Client: The target is 3-hydroxyacyl-ACP dehydratase from Solidesulfovibrio.

Target sequence: MSELNKAILAASRGDARMERDGWVCREFVFREDFPGFDGHFPNYPVLPAIIQMMAGASLTASWLGRIPEVCQVKNAKFMAPIHPNAVVHIHARAQGLETAEIRVLLGDRLAATFTLGFSLAV

Starting binder: SEVEELAREAFAYAADSEESDELITLLFRAFQNLVDGKDTDELFEKLGDKLKEISGVEDDKVDAIIEYFKENPDALAWVADFVFFNPP

Consultant: All structures and outcomes here are computed predictions, with no lab measurement behind them.

Client: Would F28W/R29G strengthen how the binder grips the target?

Consultant: No, the predicted grip is far weaker. In the binder's helix 2, F28 nestles among the target's I50, M53, M54, V70 and V73. The bulkier tryptophan loses I50 and V73, while glycine gives up R29's contact with the target's C71. Poor fit or glycine's tendency to loosen helices could be responsible. The start remains the running best.

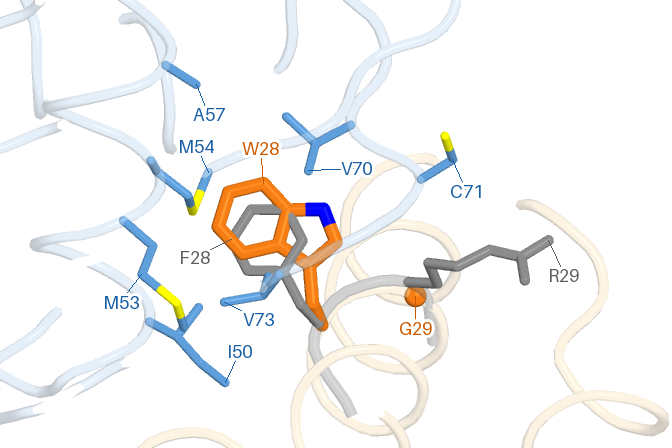
F28W/R29G near the target's I50, M53, C71 and V73, with old side chains gray, new ones orange and target residues blue. These views use one predicted model apiece and draw its polar contacts as dashes; the text counts only contacts that most of the models share.

Client: How's binding affected by F31L/L76I/F82R?

Consultant: Negatively, by prediction, so we drop them. The binder's F31 spans the target's L4, I50 and M54, but leucine reaches only I50. In binder helix 5, I76 loses a marginal touch on I50, and R82 lies against the target's F41 as phenylalanine did. Reduced hydrophobic coverage at 31 is a plausible cause.

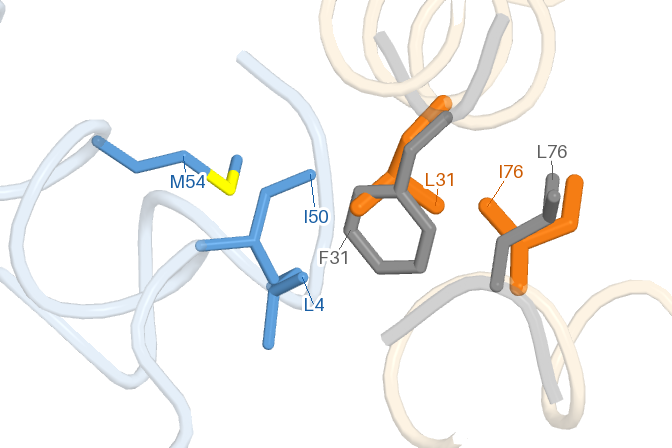
F31L/L76I beside the target's L4, I50 and M54.

Client: Would you expect A77L/D81N/F85Y to help this binder engage the target?

Consultant: Yes, it should help, and this becomes the running best. All sit in binder helix 5. Leucine rests against the target's H40, P48 and I50, which alanine only grazed. N81 keeps the hydrogen bond to the target's A49 backbone and adds one to that of V46, as an amide can donate as well as accept. Y85 retains the target's F78, gains V46 and P81, and hydrogen-bonds to Q52. Each looks useful, but none can be credited alone.

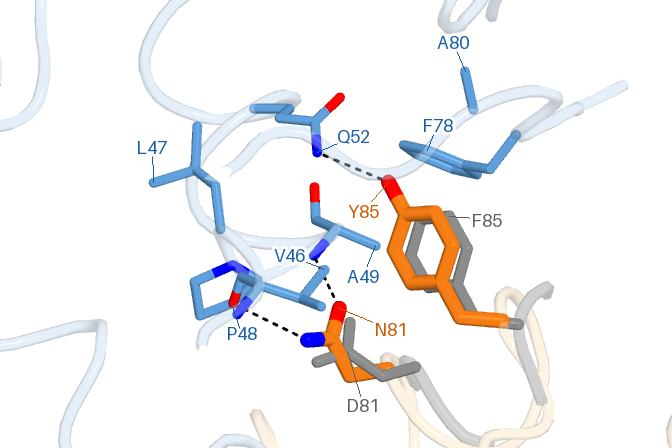
D81N/F85Y with the target's V46, A49, Q52 and F78.

Client: After I24F/F28Q/N81H, how well does this binder bind?

Consultant: Probably far less well than the running best, which stands. F24 extends from the target's V73 to M53, A76 and F78, but polar Q28 keeps only V70 of the hydrophobic patch. H81 loses asparagine's hydrogen bonds to the target's V46 and A49 backbones. Those losses seem to outweigh the added packing.

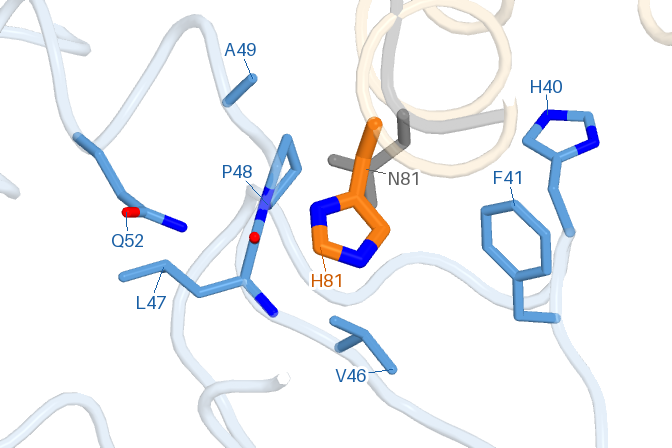
N81H among the target's F41, V46, P48 and A49.

Client: K38H/Y85I: keep or toss, binding-wise?

Consultant: Toss; predicted binding worsens. Histidine in the binder's loop loses K38's salt bridge with the target's E69. I85 touches the target's A49 and F78 but gives up V46, P81 and the hydrogen bond to Q52, plausibly because it lacks tyrosine's reach and hydroxyl.

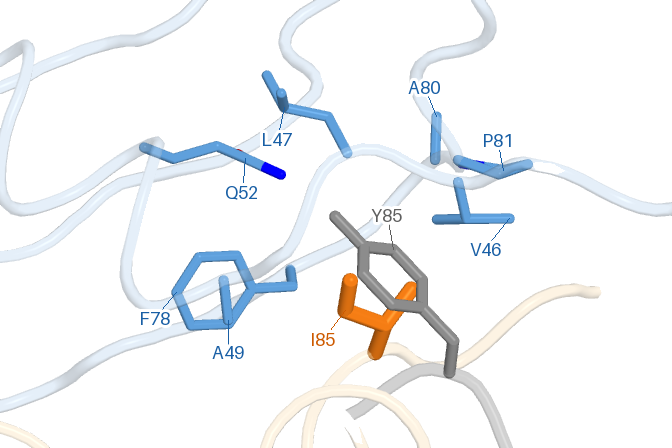
Y85I near the target's V46, A49, Q52, F78 and P81.

Client: Would N33A/W78V/P87D strengthen the grip?

Consultant: No, it weakens the modelled grip, so we leave them out. A33 loses a faint contact with the target's E69. V78 keeps tryptophan's contacts with the target's H40 but not F41, and D87, in the binder's tail, also lets go of F41. Elsewhere, the binder's Q32 and K38 lose their polar links to the target's V70 and E69. The cause could be any of these.

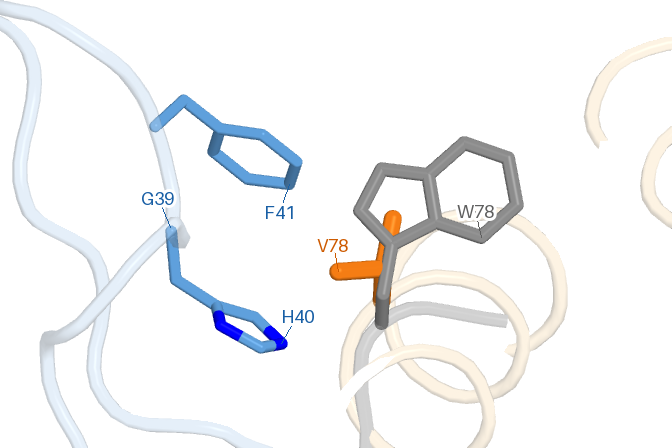
W78V beside the target's G39, H40 and F41.

Client: How's binding affected by T25I/L27I?

Consultant: Very negatively in the prediction, so neither is kept. The binder's T25 lies against the target's Q72 and hydrogen-bonds to the V73 backbone. Isoleucine touches V70, C71 and Q72 but has no hydroxyl to make that bond. Position 27 only brushes the target's I50 either way, so I suspect T25I.

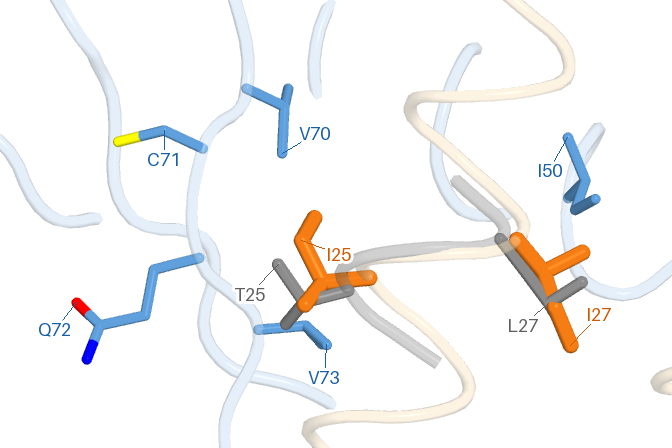
T25I/L27I with the target's I50, V70, C71, Q72 and V73.

Client: Would you expect I24A/T25I/R29E to help engagement?

Consultant: No, it should hinder engagement badly, and the running best stays. A24 no longer reaches the target's V73, I25 again trades the hydrogen bond for packing, and E29 only skims C71, where arginine rested. A second large drop involving T25I suggests the hydroxyl matters, though neither trial isolates it.

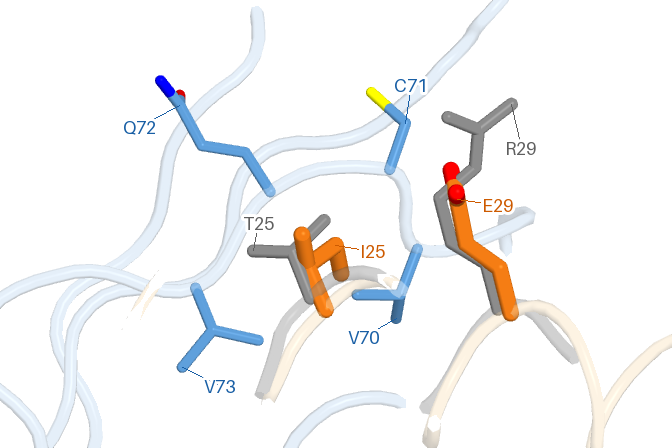
T25I/R29E along the target's V70, C71, Q72 and V73.

Client: After R8K/W78D, how well does it bind?

Consultant: Probably better than before, making this the running best. Position 8, in binder helix 1, has no stable target contact with either residue. D78 abandons tryptophan's packing on the target's H40 and F41 and the backbone hydrogen bond to H40. The binder's K38 also loses its salt bridge with the target's E69. The contacts don't explain the gain, but those interactions appear dispensable.

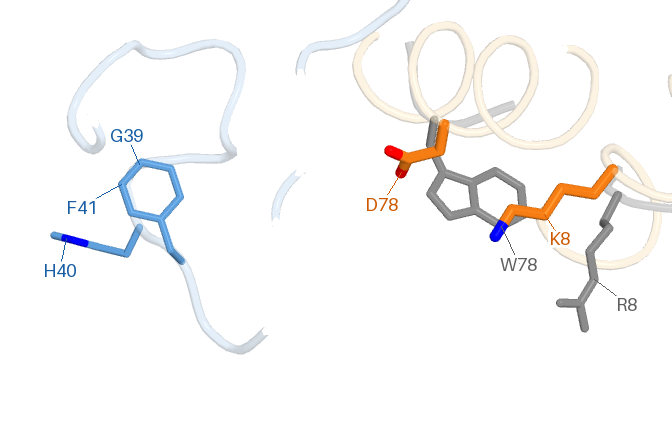
W78D/R8K, with the target's G39, H40 and F41.

Client: V3I/F28L/Q32L: keep or toss?

Consultant: Either, as predicted binding is about the same; the running best stays. Binder position 3 remains off the interface. L28 holds the target's I50, M53 and V73 but releases M54 and V70. L32 covers those very residues, while losing glutamine's hydrogen bond to the V70 backbone. The leucines may together do phenylalanine's job.

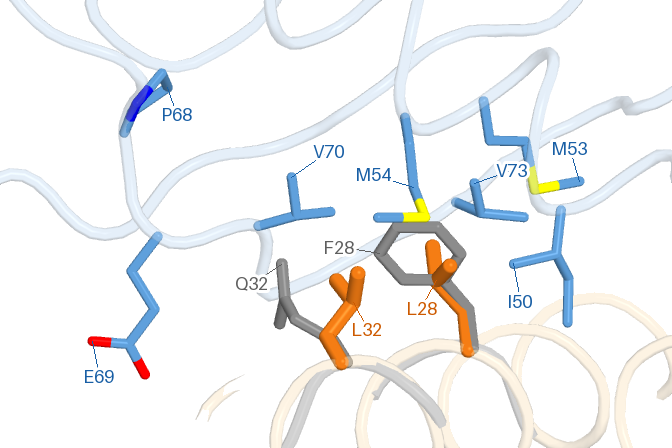
F28L/Q32L against the target's I50, M53, M54, V70 and V73.

Client: Would A12K/V35E strengthen the grip?

Consultant: No, predicted binding stays roughly where it was, and they aren't adopted. Binder position 12 stays clear of the target. In helix 2, E35 leans on the target's L4, which valine only grazed. The salt bridge from the binder's K38 to the target's E69 returns without evident benefit.

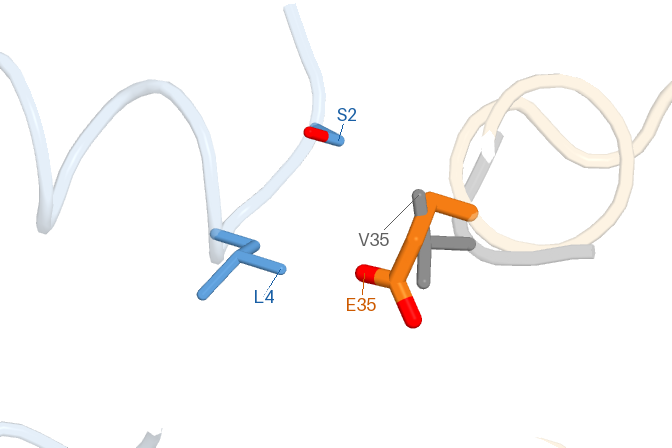
V35E beside the target's S2 and L4.

Client: How's binding affected by L27M/F31V/D74R?

Consultant: Negatively, the prediction says, so they go. M27 just reaches the target's I50. V31 keeps I50 but loses L4 and M54, as leucine did. In binder helix 5, R74 replaces a like-charge approach to the target's D38 with a hydrogen bond to its backbone. That looks favorable, but the trio still falls short, perhaps through the smaller residue at 31.

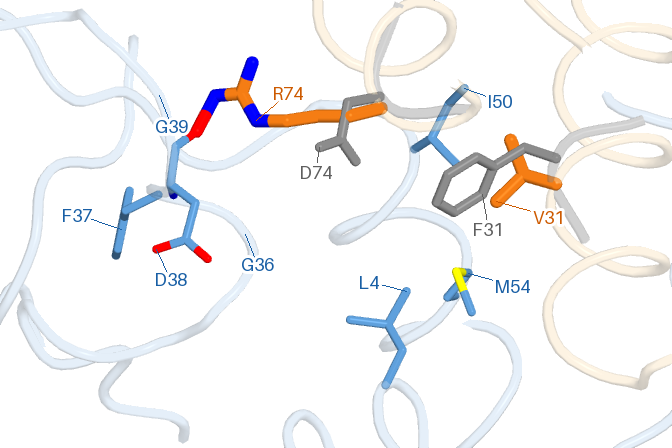
F31V/D74R with the target's L4, D38, I50 and M54.

Client: Would you expect T25L/F28Y to help engagement?

Consultant: No, it should hinder it, and neither is kept. L25 spreads along the target's V70 to V73 but loses the hydrogen bond. Y28 slips off V73 and brings a hydroxyl to a greasy patch. A new salt bridge from the binder's R29 to the target's E69 apparently doesn't compensate.

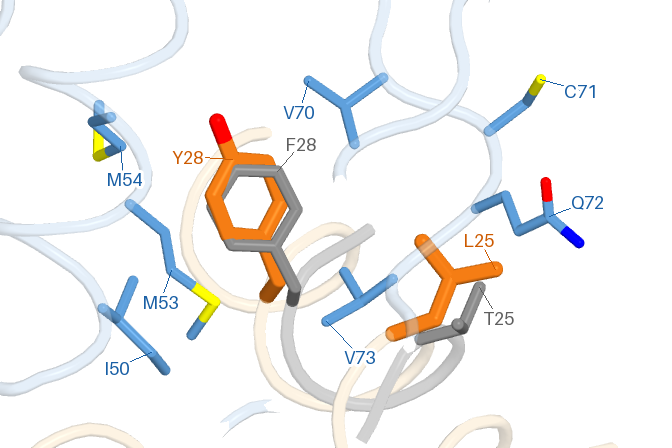
F28Y/T25L near the target's I50, M53, M54, Q72 and V73.

Client: After D74R/V79A, how well does it bind?

Consultant: Probably less well, leaving the running best unchanged. R74 lies against the target's D38 and hydrogen-bonds to the backbones of P35 and D38, while binder position 79 makes no lasting target contact either way. The contacts don't account for the drop. Both trials with D74R fall short, so relieving that apparent repulsion has no demonstrated value.

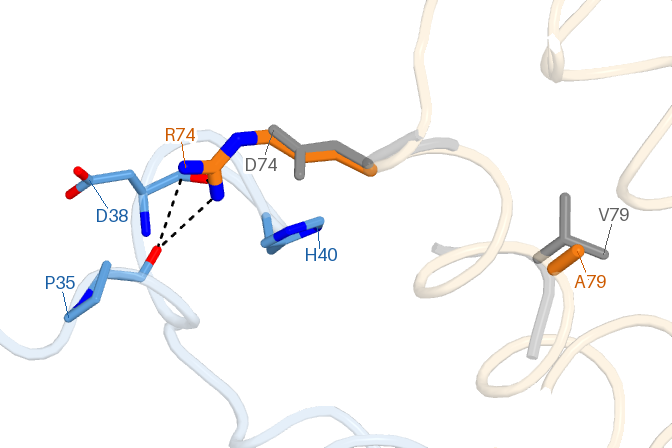
D74R/V79A near the target's P35, D38 and H40.

Client: Y68F/P88Q: keep or toss?

Consultant: Either; modelled binding is essentially unaffected, so we stay with the running best. Neither position, in binder helix 4 and at the chain's end, engages the target before or after, which probably explains the tolerance.

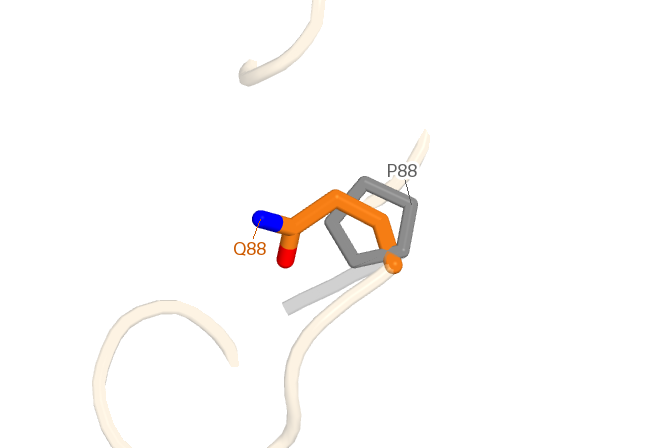
P88Q, with no target residue near enough to draw.

Client: Would F31Y/F84I strengthen the grip?

Consultant: No, the computed grip weakens greatly, and both are discarded. Y31 keeps the target's L4 and I50 but loses M54. In binder helix 5, F84 covers the target's A49, M53, A76 and F78, whereas isoleucine retains only F78. Both sites seem suited to a broad, nonpolar ring, though their effects can't be separated.

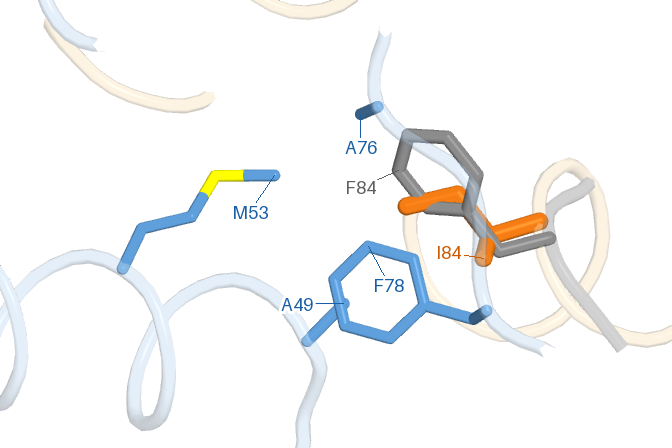
F84I among the target's A49, M53, A76 and F78.

Client: How's binding affected by F31V/Q32L/K38R?

Consultant: Very negatively, by prediction, so none is carried forward. V31 again holds only the target's I50. L32 touches M54 but loses the hydrogen bond to V70, and R38 loses a faint contact with E69. The binder's L77 also comes away from the target's P48 and I50. Q32L was tolerated alongside F28L, which makes F31V the likelier cause.

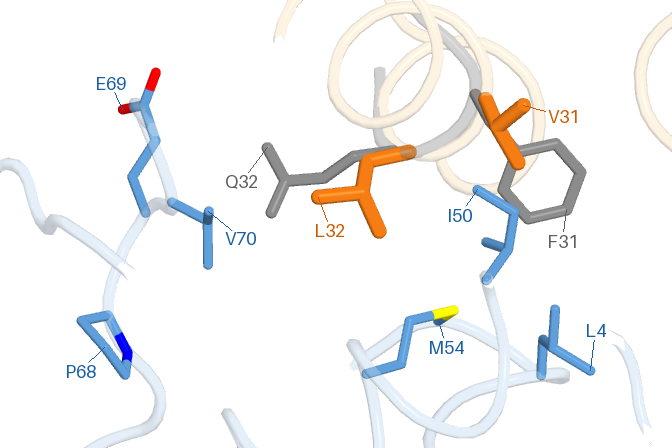
F31V/Q32L with the target's L4, I50, M54 and V70.

Client: Which design comes out best overall?

Consultant: The one carrying R8K/A77L/W78D/D81N/F85Y. It is predicted to bind far better than the start, with a confidently modelled interface.

Its sequence: SEVEELAKEAFAYAADSEESDELITLLFRAFQNLVDGKDTDELFEKLGDKLKEISGVEDDKVDAIIEYFKENPDALLDVANFVFYNPP

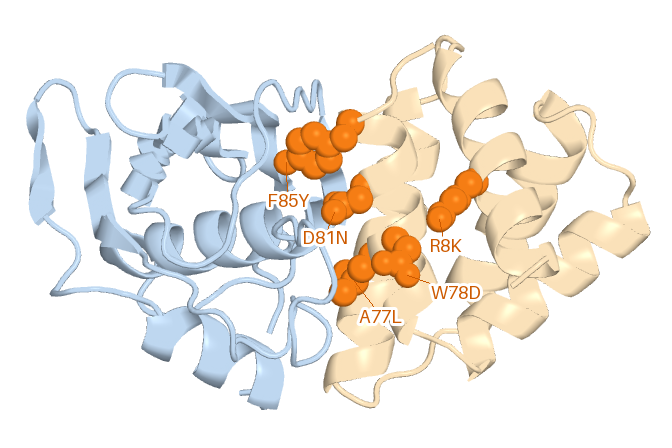
The final complex, with the target pale blue, the binder pale orange and side chains that differ from the start as orange spheres.

Client: What does this target want from a binder?

Consultant: The predictions favor hydrophobic coverage around the target's I50, M53 and M54, edged with hydrogen bonds, though most evidence comes from grouped replacements. Binder helix 2 does best with phenylalanine at 31 and threonine at 25, bonding to the target's V73 backbone. Position 28 favors phenylalanine, or leucine when paired with L32.

Binder helix 5 does best with L77 against the target's P48 and I50, N81 bonding to the A49 backbone, F84 spanning M53 and F78, and Y85 reaching Q52.

The predictions argue against nonpolar residues at binder position 25, tryptophan, tyrosine or glutamine at 28, smaller residues or tyrosine at 31, and isoleucine at 84 or 85. They give no reason to pursue arginine at 74, a large ring at 78 or a salt bridge with the target's E69.